# A minibinder for the Psychrobacter malonate decarboxylase acyl carrier protein

An exposed leucine sits in the middle of the binding site on the target, the malonate decarboxylase acyl carrier protein of Psychrobacter, with polar and charged side chains around it. A 91-residue minibinder lays two helices across this surface. Every structure and binding outcome here is computed, and none is measured.

Target sequence: MNLINYTFKSEPFDVTTKDVICGVVGSGNLEILVSALDDNEQSKFMINTSVAGFDHIWEAVIQEFVNRYAVGGLQFEINDMGATPAVVSLRLSQAINILEGEAHE

Starting binder sequence: SFNFSKEEQLYMQGTLIEALGESLAENMKEYKENAGDKKKQKRIVNQALAEITEVERILKKFLPQVPDKKVDKLFAMDRKFFEKLLEKLNQ

Co-folded model of the target and the binder:
Amino acid sequence: MNLINYTFKSEPFDVTTKDVICGVVGSGNLEILVSALDDNEQSKFMINTSVAGFDHIWEAVIQEFVNRYAVGGLQFEINDMGATPAVVSLRLSQAINILEGEAHE
Amino acid sequence: SFNFSKEEQLYMQGTLIEALGESLAENMKEYKENAGDKKKQKRIVNQALAEITEVERILKKFLPQVPDKKVDKLFAMDRKFFEKLLEKLNQ
Repeated sequence: MNLINYTFKSEPFDVTTKDVICGVVGSGNLEILVSALDDNEQSKFMINTSVAGFDHIWEAVIQEFVNRYAVGGLQFEINDMGATPAVVSLRLSQAINILEGEAHE
Repeated sequence: SFNFSKEEQLYMQGTLIEALGESLAENMKEYKENAGDKKKQKRIVNQALAEITEVERILKKFLPQVPDKKVDKLFAMDRKFFEKLLEKLNQ
């Protein structure tokens, strides 16, 4: 297992669900847990992956996600046991849609 | 802007298509479970359409060796299916 950490500057996420933990499991080989981060102008990504050598790909995928979504104040724990960075991008979008849906209920 | 090997691109494409298929199947299960709640059914169908669009965007962005025209064809039937469901709900 390989551990990768990123911190990105990001506009604050809509504040109503900051203490919510969201788990998204794809084909049984990916879990994304979202939790609150004290600094609303940063987002953190902790990636635990079974595949070495893809650091630059992970960074590019996460940067692209942060460019599309205001996720400041959130931290993401990504447990990858065989998903690809492309699937991670899809699952991150799904996680945010779930959190936004909960914020408006 | 991404420089994936041919093998990496094929693998990523396959896993992404599989993940979308699983997600759309779950959306249809939820759609059927919410018969009689048109507002929730519309939300589920719009979510499915949004996921198809997101996968098309990911393929075009991350796998530039796949022509945009080919990407547009991959999910045309799935998109049309959900668009038809949405039309029925809007009647």

That leucine is target L90, and binder L16, V55 and I58 rest against it. Binder helix 1 runs past target T84, A86 and V87, while helix 2 faces target E64, R68, S93 and Q94. Below, target residues are marked as such, and all others belong to the binder. Each step mutates the incumbent, the best design so far, and is compared with it.

## The polar face of helix 2

Step 1 is E51S, and the short version is that predicted binding is far better. Glutamate and serine both hydrogen bond to target Q94, so the contacts alone do not explain the gain. Serine may make that bond more cheaply, with no long, charged side chain to accommodate beside target L90. E51S is carried forward.

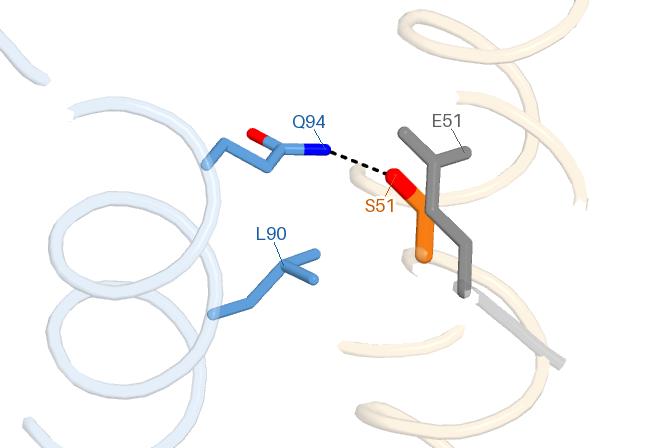
E51S, with the old side chain in gray, the new one in orange, and target L90 and Q94 in blue. Dashes in these pictures mark polar contacts in a single prediction; a bond that most other predictions lack is treated as absent in the text.

Swap in R57Q for step 2 and the binder ends up with weaker predicted affinity. Arginine forms a salt bridge with target E64 and lies against target R68, despite their like charges. Glutamine loses the bridge and only grazes target R68. K61 picks up a bridge to target E64, but apparently this does not replace what arginine provides. R57 stays.

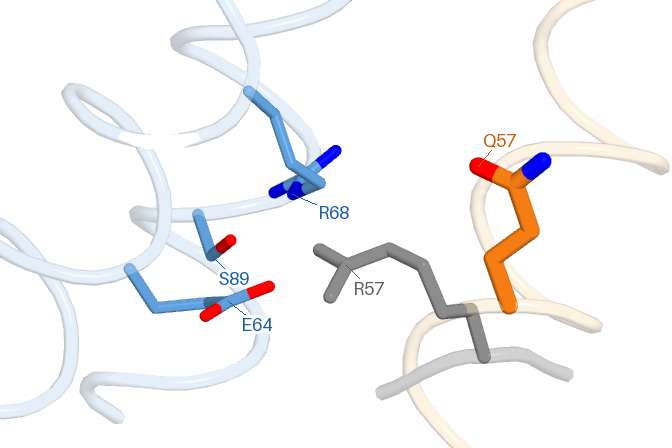
R57Q beside target E64, R68 and S89.

Under K60A, step 3, modelled binding to the target is better. Neither lysine nor alanine has a lasting contact with the target, and F2, F4 and M12 lose the same packing as in step 2, so the contacts offer no explanation. Alanine favors helices and may steady helix 2. The incumbent now carries E51S and K60A.

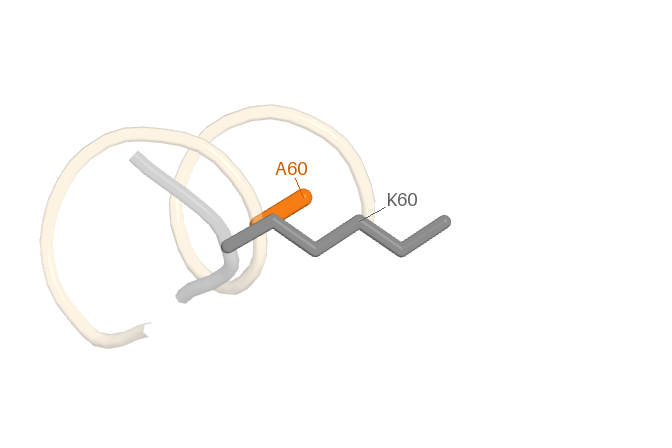
K60A, with no target residue close enough to be drawn.

The E54V variant of step 4 is expected to lose a great deal of affinity. E54 forms a salt bridge with target R68, hydrogen bonds to target S93 and leans on target L90 and S93. With valine, the binder cannot be placed reliably on the target. A short, uncharged branch can supply neither polar interaction, which probably accounts for the loss.

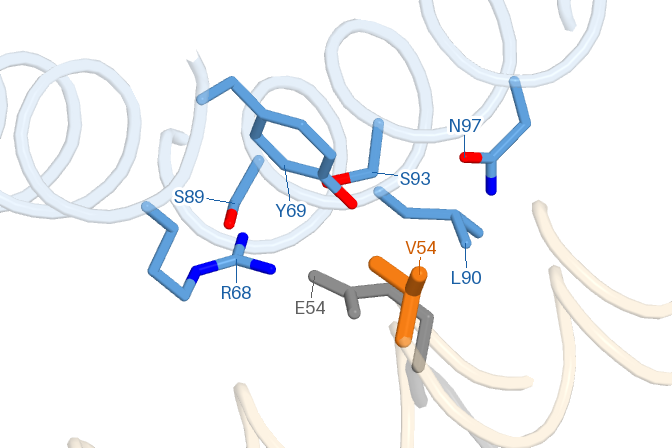
E54V overlaid on the incumbent's pose, near target R68, Y69, L90 and S93.

## Helix 1 and the flanking charges

Step 5 brings in A19F; the binder is now predicted to bind far less readily. Alanine sits against target V87, and phenylalanine extends that contact to target L90 and R91. More contact does not guarantee a better fit: the ring may crowd a place where helix 1 needs to approach the target closely.

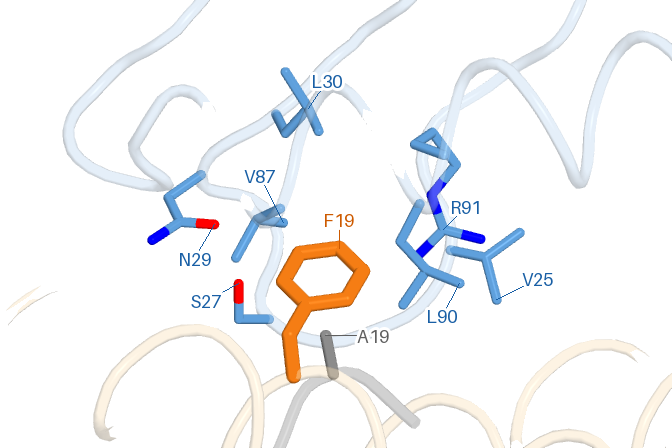
A19F among target S27, V87, L90 and R91.

If L20Y, E22L, S51M and R57T are engineered in together, as in step 6, the target is expected to find the binder a looser partner. Position 20 skims target L90 either way, while L22 gives up the contact with target S27. M51 loses the hydrogen bond to target Q94, and T57 loses the salt bridge to target E64. These polar losses are plausible causes, but the blame cannot be assigned to one mutation.

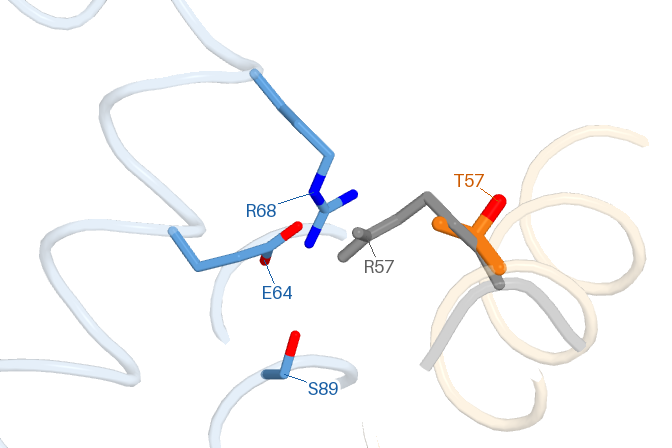
R57T beside target E64, R68 and S89.

The short version for M12N, step 7, is far worse predicted binding. Methionine lies over target T84 and A86. Asparagine still touches both and adds a hydrogen bond to the backbone of target A86, while L16 loses its contact with target V87. The new bond probably fails to repay the cost of stripping water from an amide at a spot suited to a flexible, nonpolar chain.

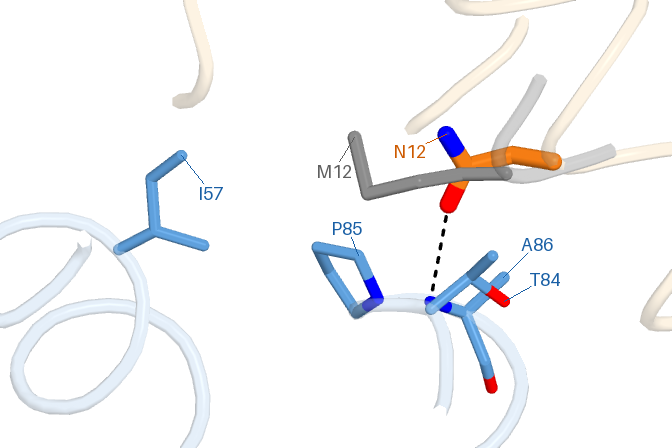
M12N near target I57, T84, P85 and A86.

Put in T15D for step 8 and the result is a weaker binder by prediction. Threonine rests on target T84 and hydrogen bonds to it. Aspartate does both and also reaches target V87, so no local contact is missing, although F4 leaves target I57. A charge next to that valine may be unwelcome, and threonine's compact, branched shape may fit better.

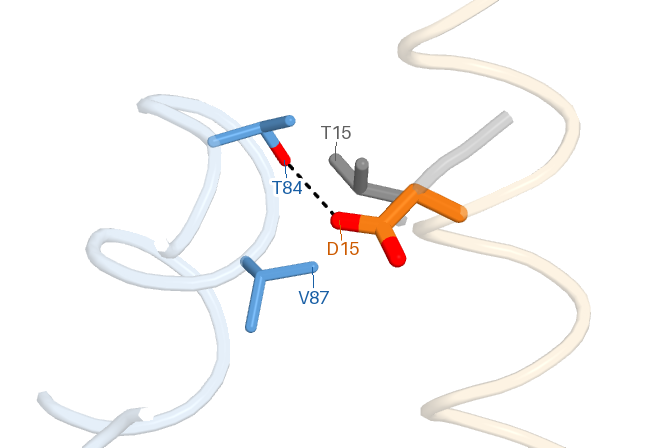
T15D beside target T84 and V87.

Under Y11I, E22D, Q47S and E54R, step 9, computed binding is far worse. In the incumbent, Y11 meets target T84, E22 meets target S27, Q47 brushes target I98 and E54 pairs with target R68. The variant has no trustworthy bound arrangement from which to read new contacts. Placing a positive charge opposite target R68 is the leading suspect, given step 4, but the other mutations may contribute.

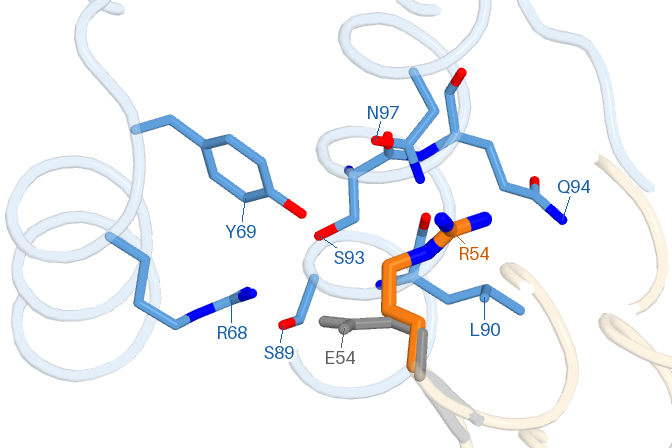
E54R overlaid on the incumbent's pose, near target R68, L90, S93 and Q94.

The T15N variant of step 10 is predicted to lose affinity. Asparagine stays against target T84 but no longer hydrogen bonds to it, and F4 again leaves target I57. Aspartate keeps the bond and also falls behind, so neither charge nor the bond alone explains both results. The likelier common factor is the loss of threonine's shape, with its hydroxyl and methyl close to the backbone.

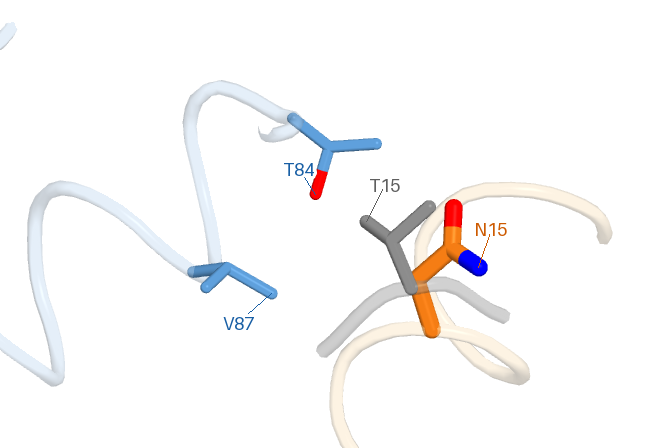
T15N beside target T84 and V87.

## The N-terminal loop and the C-terminal part of helix 2

Step 11 combines F4Y, T15D, K61V and F62Q; as modelled, the binder now binds less readily. Y4 has only a glancing contact with target I57, and V61 loses lysine's faint contact with target E64. Q62 exchanges packing against target V61 and E64 for a hydrogen bond to target S89. D15 adds a bond to the backbone of target T84, yet T15D is unfavorable alone and may be the burden here too.

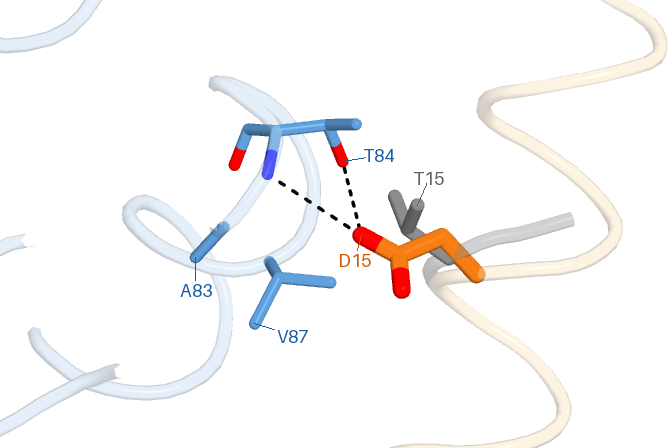
T15D with target A83, T84 and V87.

If F4Y, Q47R, T53D and F62Q are built in for step 12, the target is predicted to find the binder an essentially unchanged partner. Y4 keeps the contact with target I57, R47 settles against target I98, and position 53 remains out of contact. Q62 hydrogen bonds to target E64 and S89 in place of the ring's packing. The mutations may each be neutral or may cancel out, and the incumbent stays.

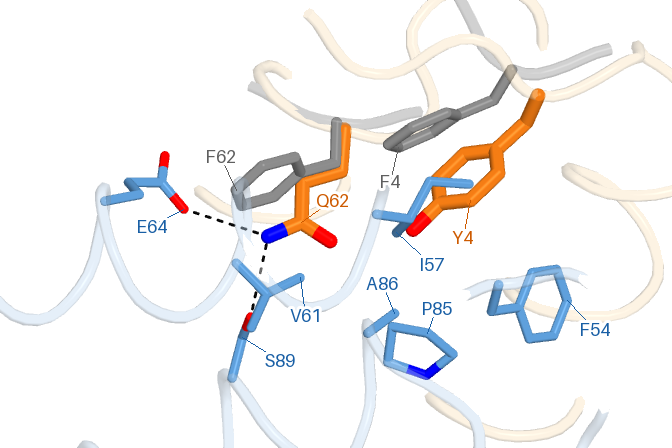
F62Q and F4Y near target I57, V61, E64, P85 and S89.

For step 13, F62L, the short version is worse predicted binding. Phenylalanine lies against target V61 and E64, whereas leucine hardly reaches target V61 and S89. Leucine seems to give up the ring's packing without offering the hydrogen bonds that glutamine can make here.

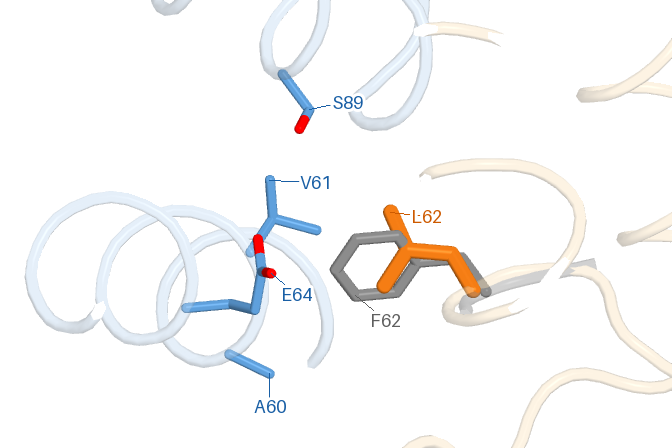
F62L beside target A60, V61, E64 and S89.

Swap in F4V, E8R, E22T and I58T at step 14 and the binder is computed to be weaker. V4 touches target H56 and I57, R8 rests on target F54, and T22 leaves target S27. Isoleucine at 58 spans target A86, S89 and L90, but threonine keeps only target A86, and R57 loses its bridge to target E64. Thinner packing at the center is a reasonable explanation, though this step does not isolate it.

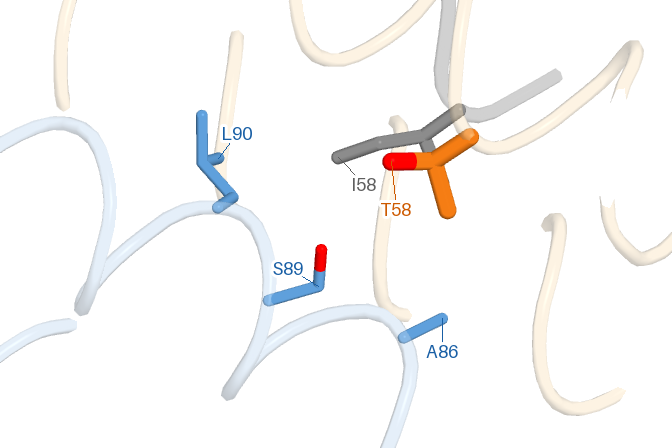
I58T with target A86, S89 and L90.

Under K6V, K61V, F62Q and F75L, step 15, predicted binding is better. Q62 hydrogen bonds to target S89 and the backbone of target A86, replacing the ring's contacts with target V61 and E64. Position 61 only brushes target E64 before and after, and positions 6 and 75 make no lasting contact. F62Q also appears in the weaker variant of step 11 and the level one of step 12, so the gain belongs to the combination. All four mutations join the incumbent.

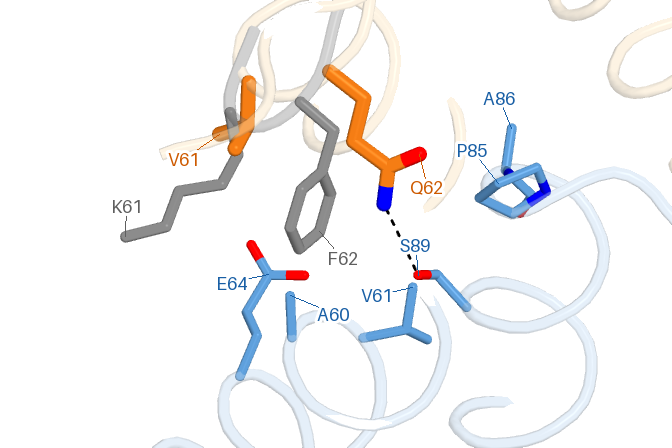
F62Q and K61V near target V61, E64, A86 and S89.

## Either side of target L90

The E54K variant of step 16 is expected to lose much of its affinity. In the incumbent, glutamate still pairs with target R68 and lies against target L90 and S93. With lysine, no dependable placement of the binder emerges. Valine, lysine and the combination containing arginine all behave this way, which suggests that the position needs its negative charge.

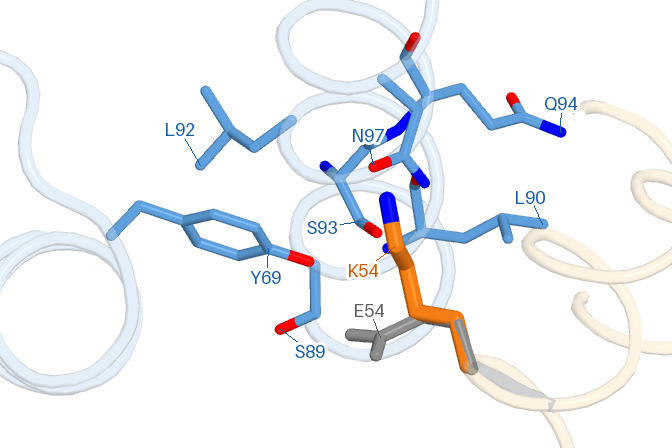
E54K overlaid on the incumbent's pose, near target Y69, L90, S93 and N97.

Step 17 introduces A19Y; the binder is now predicted to bind less readily. Tyrosine keeps alanine's contact with target V87 and reaches target S27 and R91. Meanwhile, target R91 loses its salt bridge with E22 and its hydrogen bond with S23. As with phenylalanine, the ring appears too bulky for the space, and here it may displace useful polar partners.

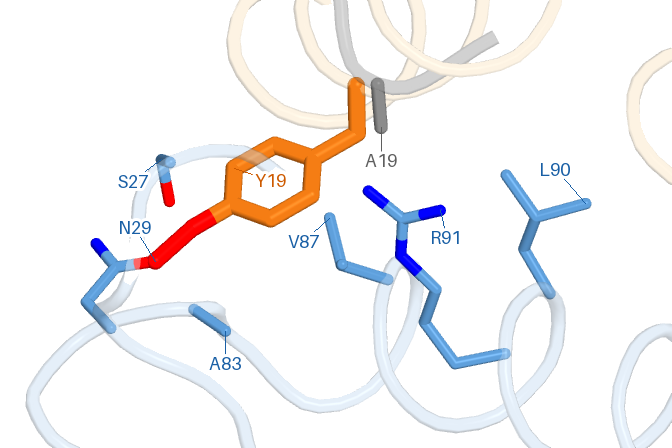
A19Y among target S27, A83, V87 and R91.

## The interface as a whole

The best design is the variant from step 15, which carries K6V, E51S, K60A, K61V, F62Q and F75L. It is predicted to bind far better than the start, and its interface is modelled with confidence.

Final binder sequence: SFNFSVEEQLYMQGTLIEALGESLAENMKEYKENAGDKKKQKRIVNQALASITEVERILAVQLPQVPDKKVDKLLAMDRKFFEKLLEKLNQ

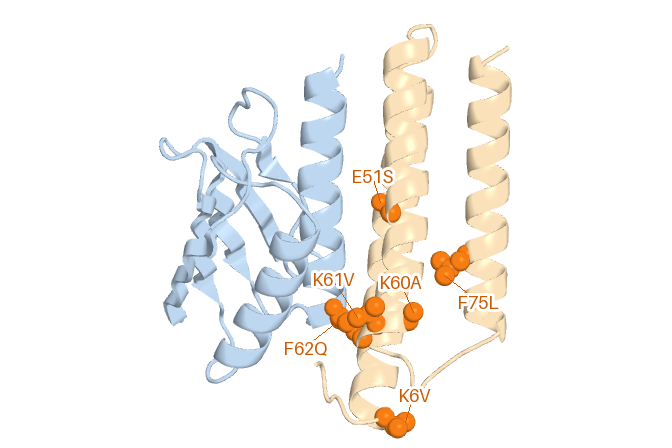
The final complex, with the target in pale blue, the binder in pale orange and the side chains that differ from the start as orange spheres.

The predictions favor a nonpolar center, with M12, L16, V55 and I58 covering the target surface from T84 to L90, although L16 and V55 are never varied. On helix 1 they favor methionine at 12, threonine at 15 to bond with target T84, and a small alanine at 19 against target V87. Nearby, E22 and S23 engage target R91.

On helix 2 they favor a short hydrogen-bonding serine at 51 for target Q94, glutamate at 54 for target R68, and arginine at 57 for target E64. Alanine is preferred to lysine at 60, away from the contact surface. Position 62 accepts a ring that packs or, with suitable accompanying mutations, a glutamine that bonds to target S89.

The predictions weigh most heavily against replacing E54, putting asparagine at 12 or putting phenylalanine at 19. They also disfavor tyrosine at 19, aspartate or asparagine at 15, glutamine at 57 and leucine at 62. An added contact is not enough reason to accept a side chain whose size or polarity does not suit its place.